# Designing a minibinder for an Actinophytocola DUF222 protein

The target is a DUF222 domain-containing protein from Actinophytocola, possibly just one domain of it.

Target sequence: MSHELSSAELRAITLSDDPTRRYRVDATLEIVVHDLDALRAAARRAFDHGRFRSEQERRAAWAAIENHPDRLLSQAMDFARLTEDIPGIIGQAAQWTVRRSDAA

Starting minibinder: NPADREYLFVSLVRMADGTYILTLRFREPDQPMEEWTSRAIRVPSPDAARIVMRENGAENFGFDL

Backbone model:
Amino acid sequence: MSHELSSAELRAITLSDDPTRRYRVDATLEIVVHDLDALRAAARRAFDHGRFRSEQERRAAWAAIENHPDRLLSQAMDFARLTEDIPGIIGQAAQWTVRRSDAA
Amino acid sequence: NPADREYLFVSLVRMADGTYILTLRFREPDQPMEEWTSRAIRVPSPDAARIVMRENGAENFGFDL
Repeated sequence: MSHELSSAELRAITLSDDPTRRYRVDATLEIVVHDLDALRAAARRAFDHGRFRSEQERRAAWAAIENHPDRLLSQAMDFARLTEDIPGIIGQAAQWTVRRSDAA
Repeated sequence: NPADREYLFVSLVRMADGTYILTLRFREPDQPMEEWTSRAIRVPSPDAARIVMRENGAENFGFDL
């Protein structure tokens, strides 16, 4: 018998049952990578929170991003920091994709 | 179809307010090779994170090996 989330726990996460209090933000960022080593270090700090089934899988996952600035940027972007310091809101979810600007 | 995603990364980080941020990085089967989708979801507990992972097709990656 598995434990289901309580109603109180769900409300604490969503903050509001009222759909009129929910907003979606659409944004486009243009980013210049001016220090790749600093970006890689930031991405590595975020990557170290990752959960993997083995050290081999962890190494393979890092190898897949460590020399790709777009993937490093995606890894380094921190959803919690975008909303954590804004009073009156709770960041519920985000989704992003990083692309090279020269894809046009 | 979440079951067809290729997962690269999963993390669960506890925030100062006691909630958690579940982060998923994956590629859809027909997504261009250079494009990874990152998704972050605030959840109340690790149990809630496991439910969200199942809904995203990530249940066999990163947790409860």

All structures and binding effects here come from computation, not experiment.

## 1. S11A and A48I

Together, S11A and A48I leave predicted affinity about the same, so the starting design remains the parent. In the binder's first strand, Ala11 rests against the target's His49 as serine did, suggesting the hydroxyl is dispensable here. Helical position 48 makes no lasting target contact with either side chain.

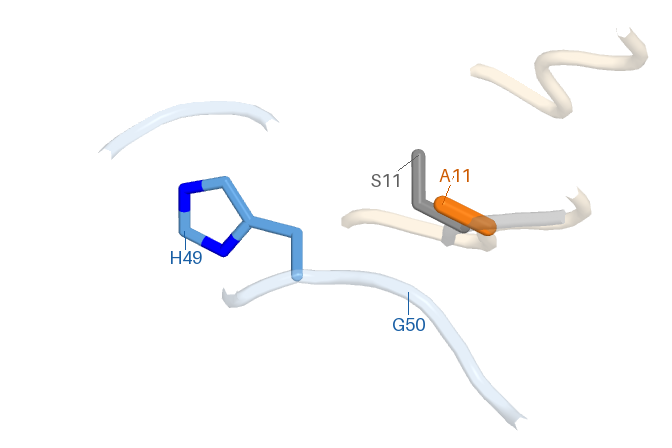
S11A near target His49 and Gly50, with the old side chain gray, the new one orange and target residues blue. These views use one predicted model apiece and draw its polar contacts as dashes; only those that persist from model to model count as bonds in the text.

## 2. L8S and F9I

This first-strand pair is predicted to destabilize the complex. Ser8 gives up leucine's contact with target Ala61. Ile9 keeps target Phe47 and reaches Phe52, but loses Gly50 and Gln75. Both side chains shrink, plausibly burying less nonpolar surface.

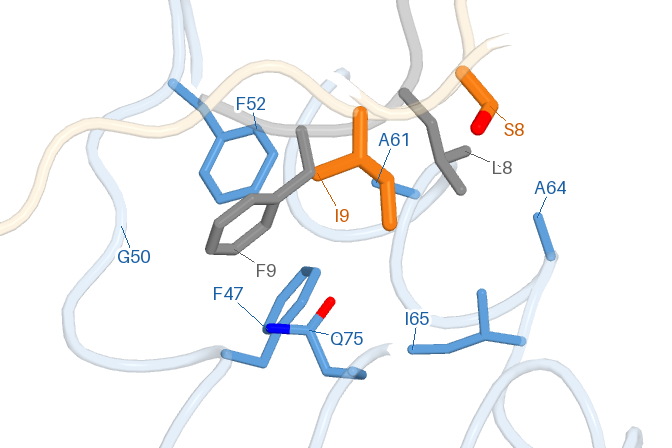
F9I and L8S beside target Phe47, Phe52, Ala61 and Gln75.

## 3. F9D and E34D

Affinity is expected to fall with F9D and E34D. Asp9 touches target Phe52 and hydrogen-bonds to Gln75, but abandons Phe47 and Gly50. In a binder loop, Asp34 sits near the target's Asp70. Lost aromatic packing and charge repulsion could both contribute.

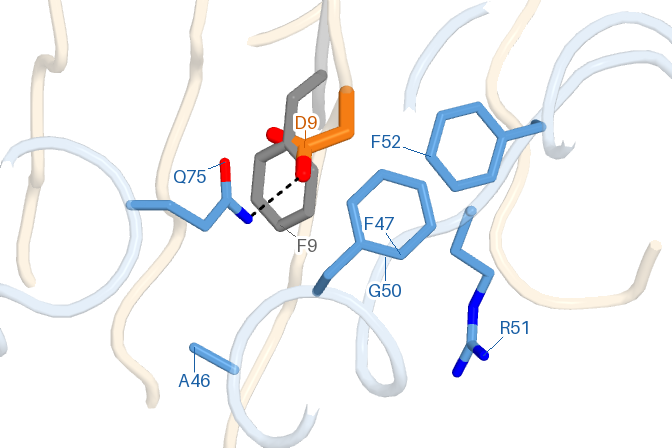
F9D among target Phe47, Gly50, Phe52 and Gln75.

## 4. R42N and L65N

The candidate carrying R42N and L65N is predicted to destabilize the complex. In the binder's third strand, Asn42 keeps the backbone pairing with target Gln92, but loses arginine's packing on Ile90 and hydrogen bond to the Gly91 backbone. Asparagine may simply be too short. Terminal position 65 stays clear of the target.

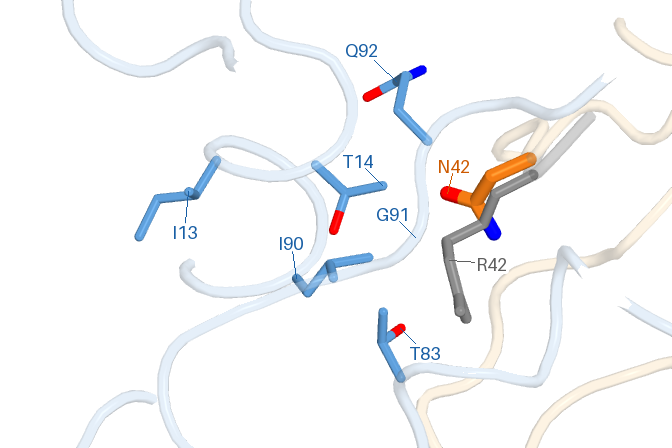
R42N beside target Ile90, Gly91 and Gln92.

## 5. F9S and I41K

Combining F9S with I41K is expected to reduce affinity. Little Ser9 touches only Phe52 on the target, and the binder's Arg25 loses its hydrogen bond to target Gln75. Third-strand position 41 only grazes the target before and after, so the missing ring is the more visible explanation.

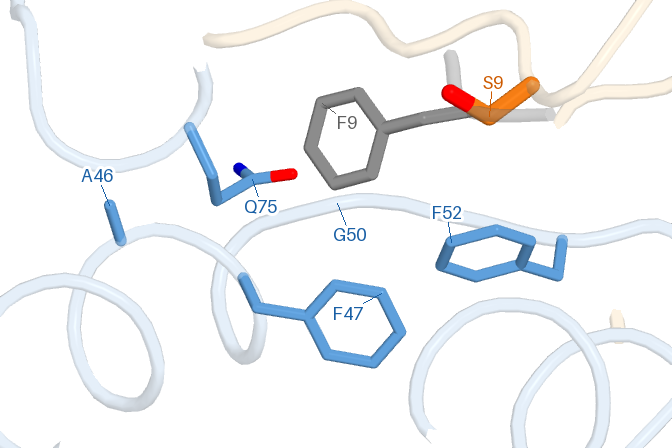
F9S near target Phe47, Gly50, Phe52 and Gln75.

## 6. I41P and F63L

A less stable complex is predicted for I41P with F63L. Loop residue Leu63 still leans on target Arg51, but the binder's Ser11 and Val13 leave target His49, and its Ile21 leaves Phe79. Proline lacks a backbone NH and may distort the third strand, though its effect is not isolated.

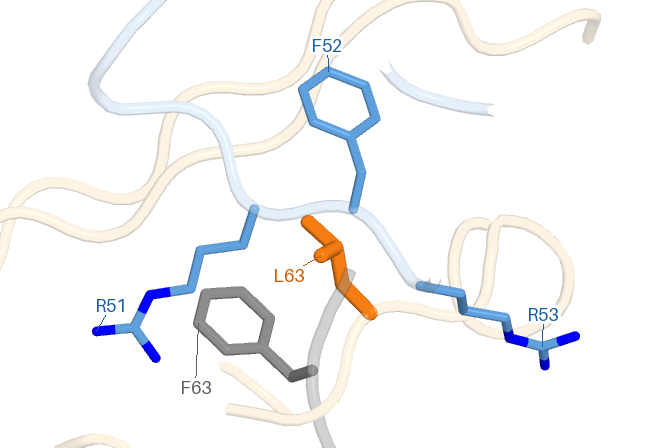
F63L beside target Arg51, Phe52 and Arg53.

## 7. F9I and M15I

F9I and M15I are expected to reduce affinity. Ile9 again trades target Gly50 and Gln75 for Phe52, while Ile15, further along the strand, loses methionine's faint touch on target Ala80. Replacing Phe9 has now accompanied a setback with several different partners, suggesting its ring matters.

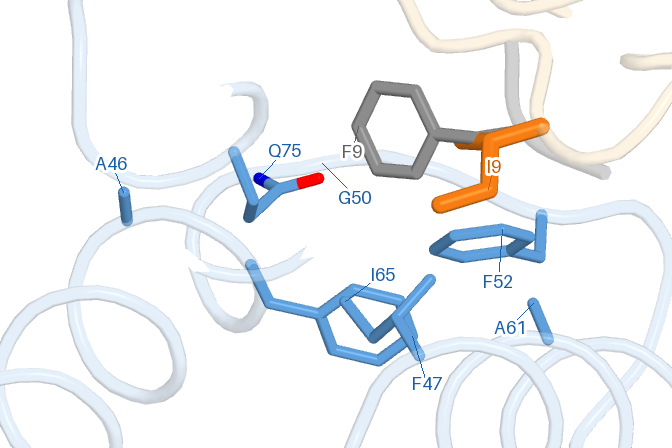
F9I among target Phe47, Gly50, Phe52 and Gln75.

## 8. R25G and G62D

With R25G and G62D, the complex is predicted to lose stability. From the binder's second strand, Arg25 hydrogen-bonded to target Gln75 and the Ser74 backbone; glycine does neither. Loop residue Asp62 gains packing and a backbone hydrogen bond with target Arg53, apparently too little compensation.

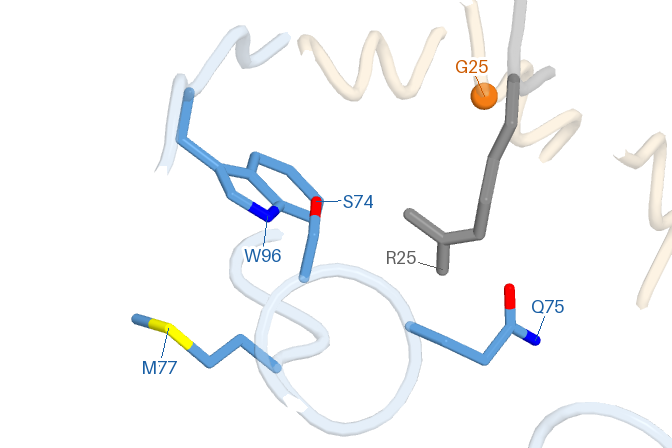
R25G near target Ser74, Gln75 and Trp96.

## 9. R42Y and L65D

R42Y and L65D are predicted to stabilize the complex, and this candidate becomes the parent. Tyr42 keeps the backbone pairing with target Gln92, leaves Ile90, packs against Ala80 and Gly91, and hydrogen-bonds to the Ala80 backbone. Its ring and hydroxyl seem suited to bridging the target's helix and strand edge. Asp65 only brushes target Arg51.

The binder also shifts: its Leu8 moves from target Ala61 to Ala64 and Arg71, and its Phe9 exchanges Gly50 and Gln75 for Phe52.

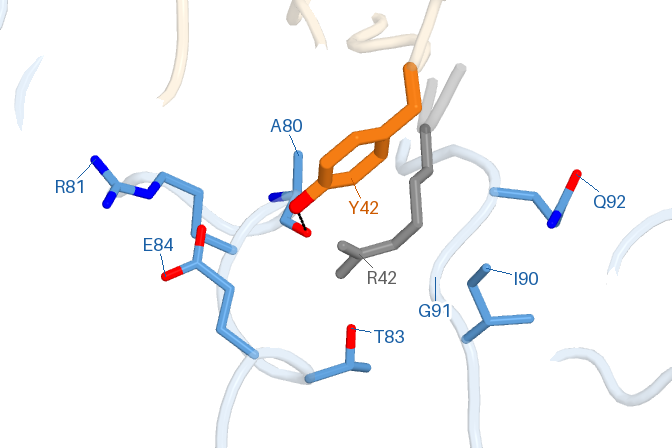
R42Y beside target Ala80, Ile90, Gly91 and Gln92.

## 10. L12M and Y42R

Pairing L12M with Y42R is expected to reduce affinity. Arg42 returns to target Ile90 and gives up Ala80, while first-strand Met12 loses leucine's backbone hydrogen bond with target Arg51. This fits a preference for Tyr42, but either loss could matter.

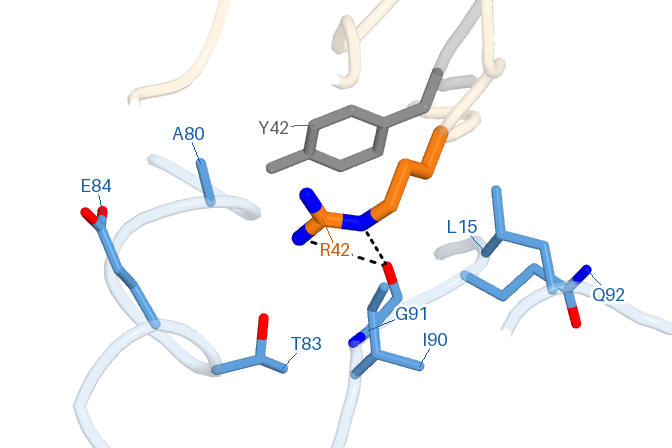
Y42R beside target Ala80, Ile90, Gly91 and Gln92.

## 11. L8F and R39M

L8F with R39M is predicted to destabilize the complex severely. Phe8 loses target Ala64 and Arg71, and neighboring Phe9 comes away from target Ala61 and Ile65. In the third strand, Met39 barely reaches Gln95, the target residue arginine lay against. With serine also faring poorly, position 8 may need a leucine-sized side chain.

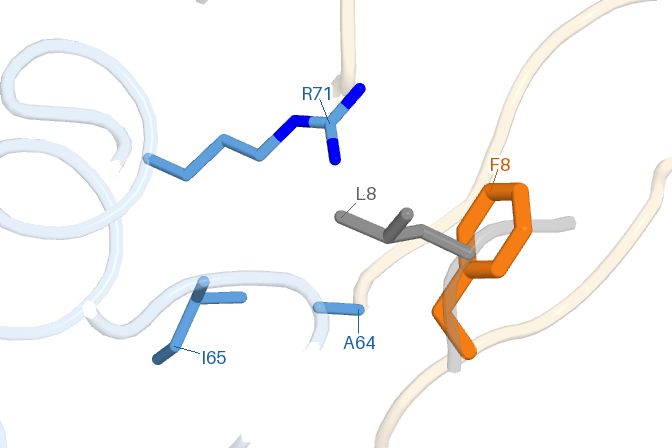
L8F near target Ala64, Ile65 and Arg71.

## 12. L12H and R14V

Predicted affinity holds roughly steady with L12H and R14V, and the parent stays. His12 preserves the backbone hydrogen bond with target Arg51 and adds packing, while first-strand Val14 removes a positive charge near that arginine. Any benefit may be offset as the binder's Gly62 and Asp64 lose backbone bonds to target Arg53 and Phe52.

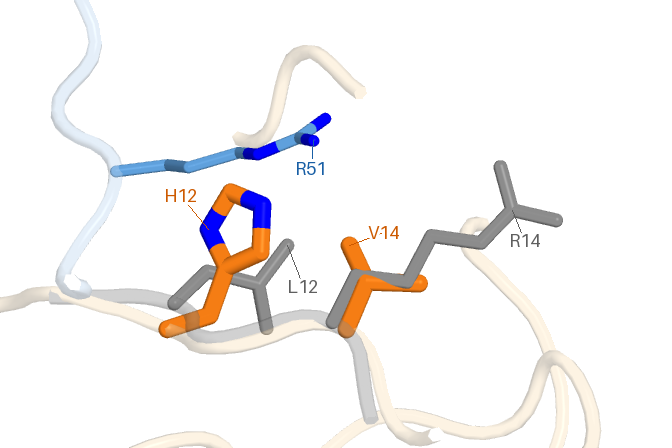
L12H and R14V beside target Arg51.

## 13. S38Y and I41F

A large drop in affinity is expected from S38Y and I41F. Third-strand Tyr38 keeps the backbone pairing with target Trp96, but presses on Ser74 where serine made a hydrogen bond. Phe41 hardly meets the target. The binder's Arg25 also stops packing on target Gln75, hinting that tyrosine crowds this spot.

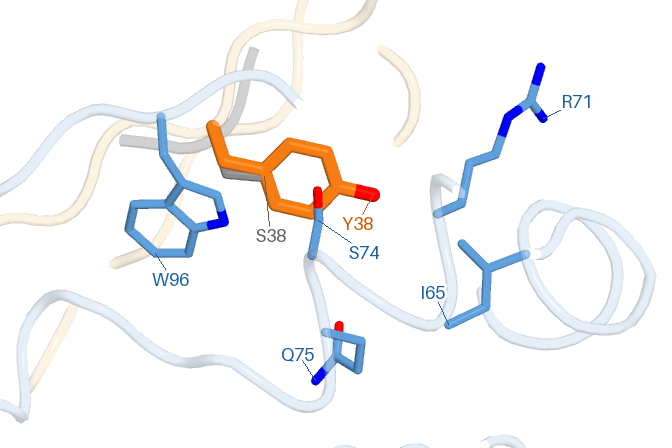
S38Y near target Ser74, Gln75 and Trp96.

## 14. V13A and R39Y

V13A and R39Y are predicted to destabilize the complex sharply. Ala13 loses valine's first-strand contact with target His49, and the binder's Ile21 leaves target Ala80. Tyr39 keeps target Gln95 and adds Ala93. Trimming valine may loosen the interface, although these contacts hardly explain so large a drop.

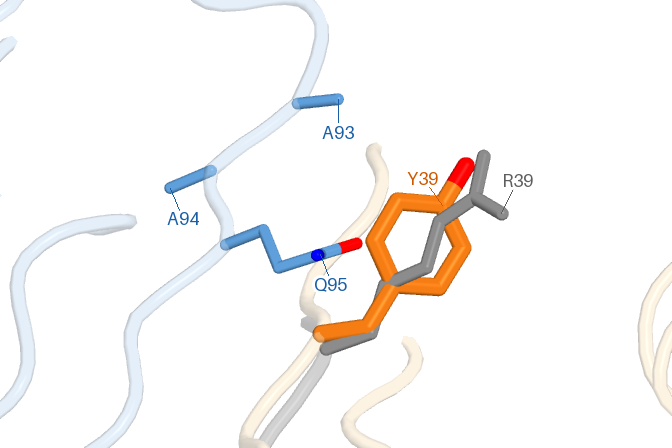
R39Y beside target Ala93, Ala94 and Gln95.

## 15. V10L and R14Y

The first-strand mutations V10L and R14Y are expected to reduce affinity. Position 10 stays marginal to the interface, while Tyr14 loses arginine's packing on target Arg51. Valine kept that contact in candidate 12, so preserving it may matter more than removing the like charge.

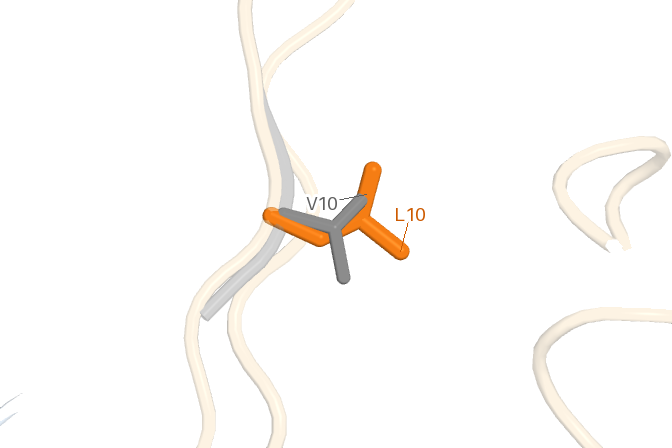
V10L, with no target residue close enough to draw.

## 16. S11Y and R39Y

S11Y with R39Y is predicted to stabilize the complex, and both are kept. Ser11 touched only Phe52 on the target; Tyr11 also covers Gly50 and Gln75 and hydrogen-bonds to Gln75, reclaiming surface the binder's Phe9 left in candidate 9. Tyr39 moves from target Gln95 to Ala93. Since R39Y also appeared in a poor candidate, Tyr11 is the likelier contributor, though it was never tested alone.

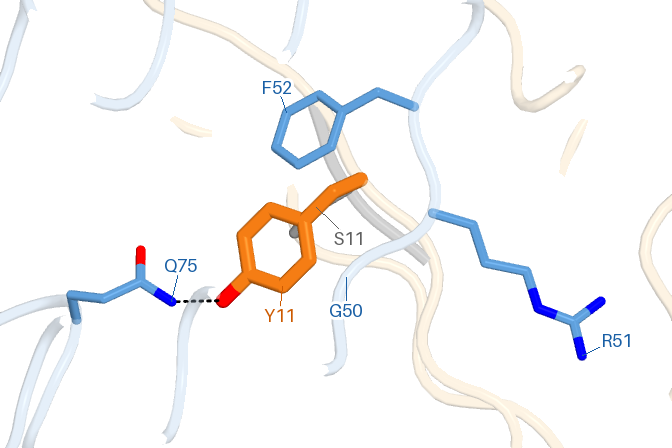
S11Y among target Gly50, Arg51, Phe52 and Gln75.

## What the target wants

Candidate 16 is the best overall, carrying S11Y, R39Y, R42Y and L65D, with a confidently modelled interface and better predicted affinity than the start.

Final minibinder: NPADREYLFVYLVRMADGTYILTLRFREPDQPMEEWTSYAIYVPSPDAARIVMRENGAENFGFDD

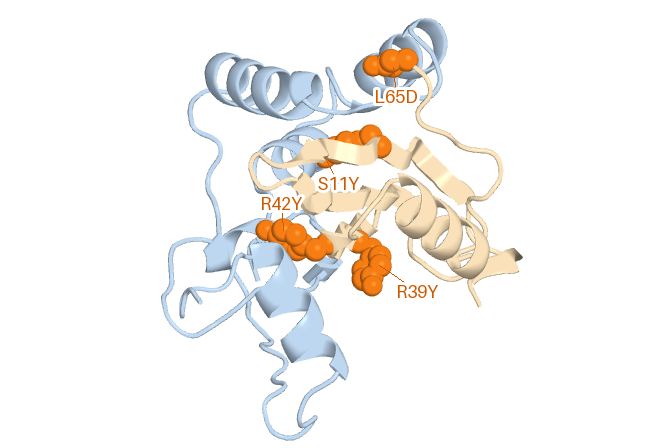
The final complex, with the target pale blue, the binder pale orange and changed side chains as orange spheres.

Mutations came in pairs, so individual preferences are inferences. The predictions favor a binder whose third strand pairs with target Gln92, Ala94 and Trp96, while its Leu12 and C-terminal loop bond to the backbone of target Arg51 to Arg53.

They also favor aromatic binder side chains at particular sites: Phe9 against target Phe47 and Phe52, Tyr11 reaching Gln75, and Tyr42 reaching Ala80. Around these, keep the binder's Leu8 and Val13 for nonpolar packing, Arg25 for hydrogen bonding, and Ser38 small.

Avoid shrinking binder positions 9, 13, 25 or 42, putting proline in the third strand, or adding rings at 8, 14 or 38. Extra bulk seems to pay where it fills available space and brings a hydroxyl within reach of a partner.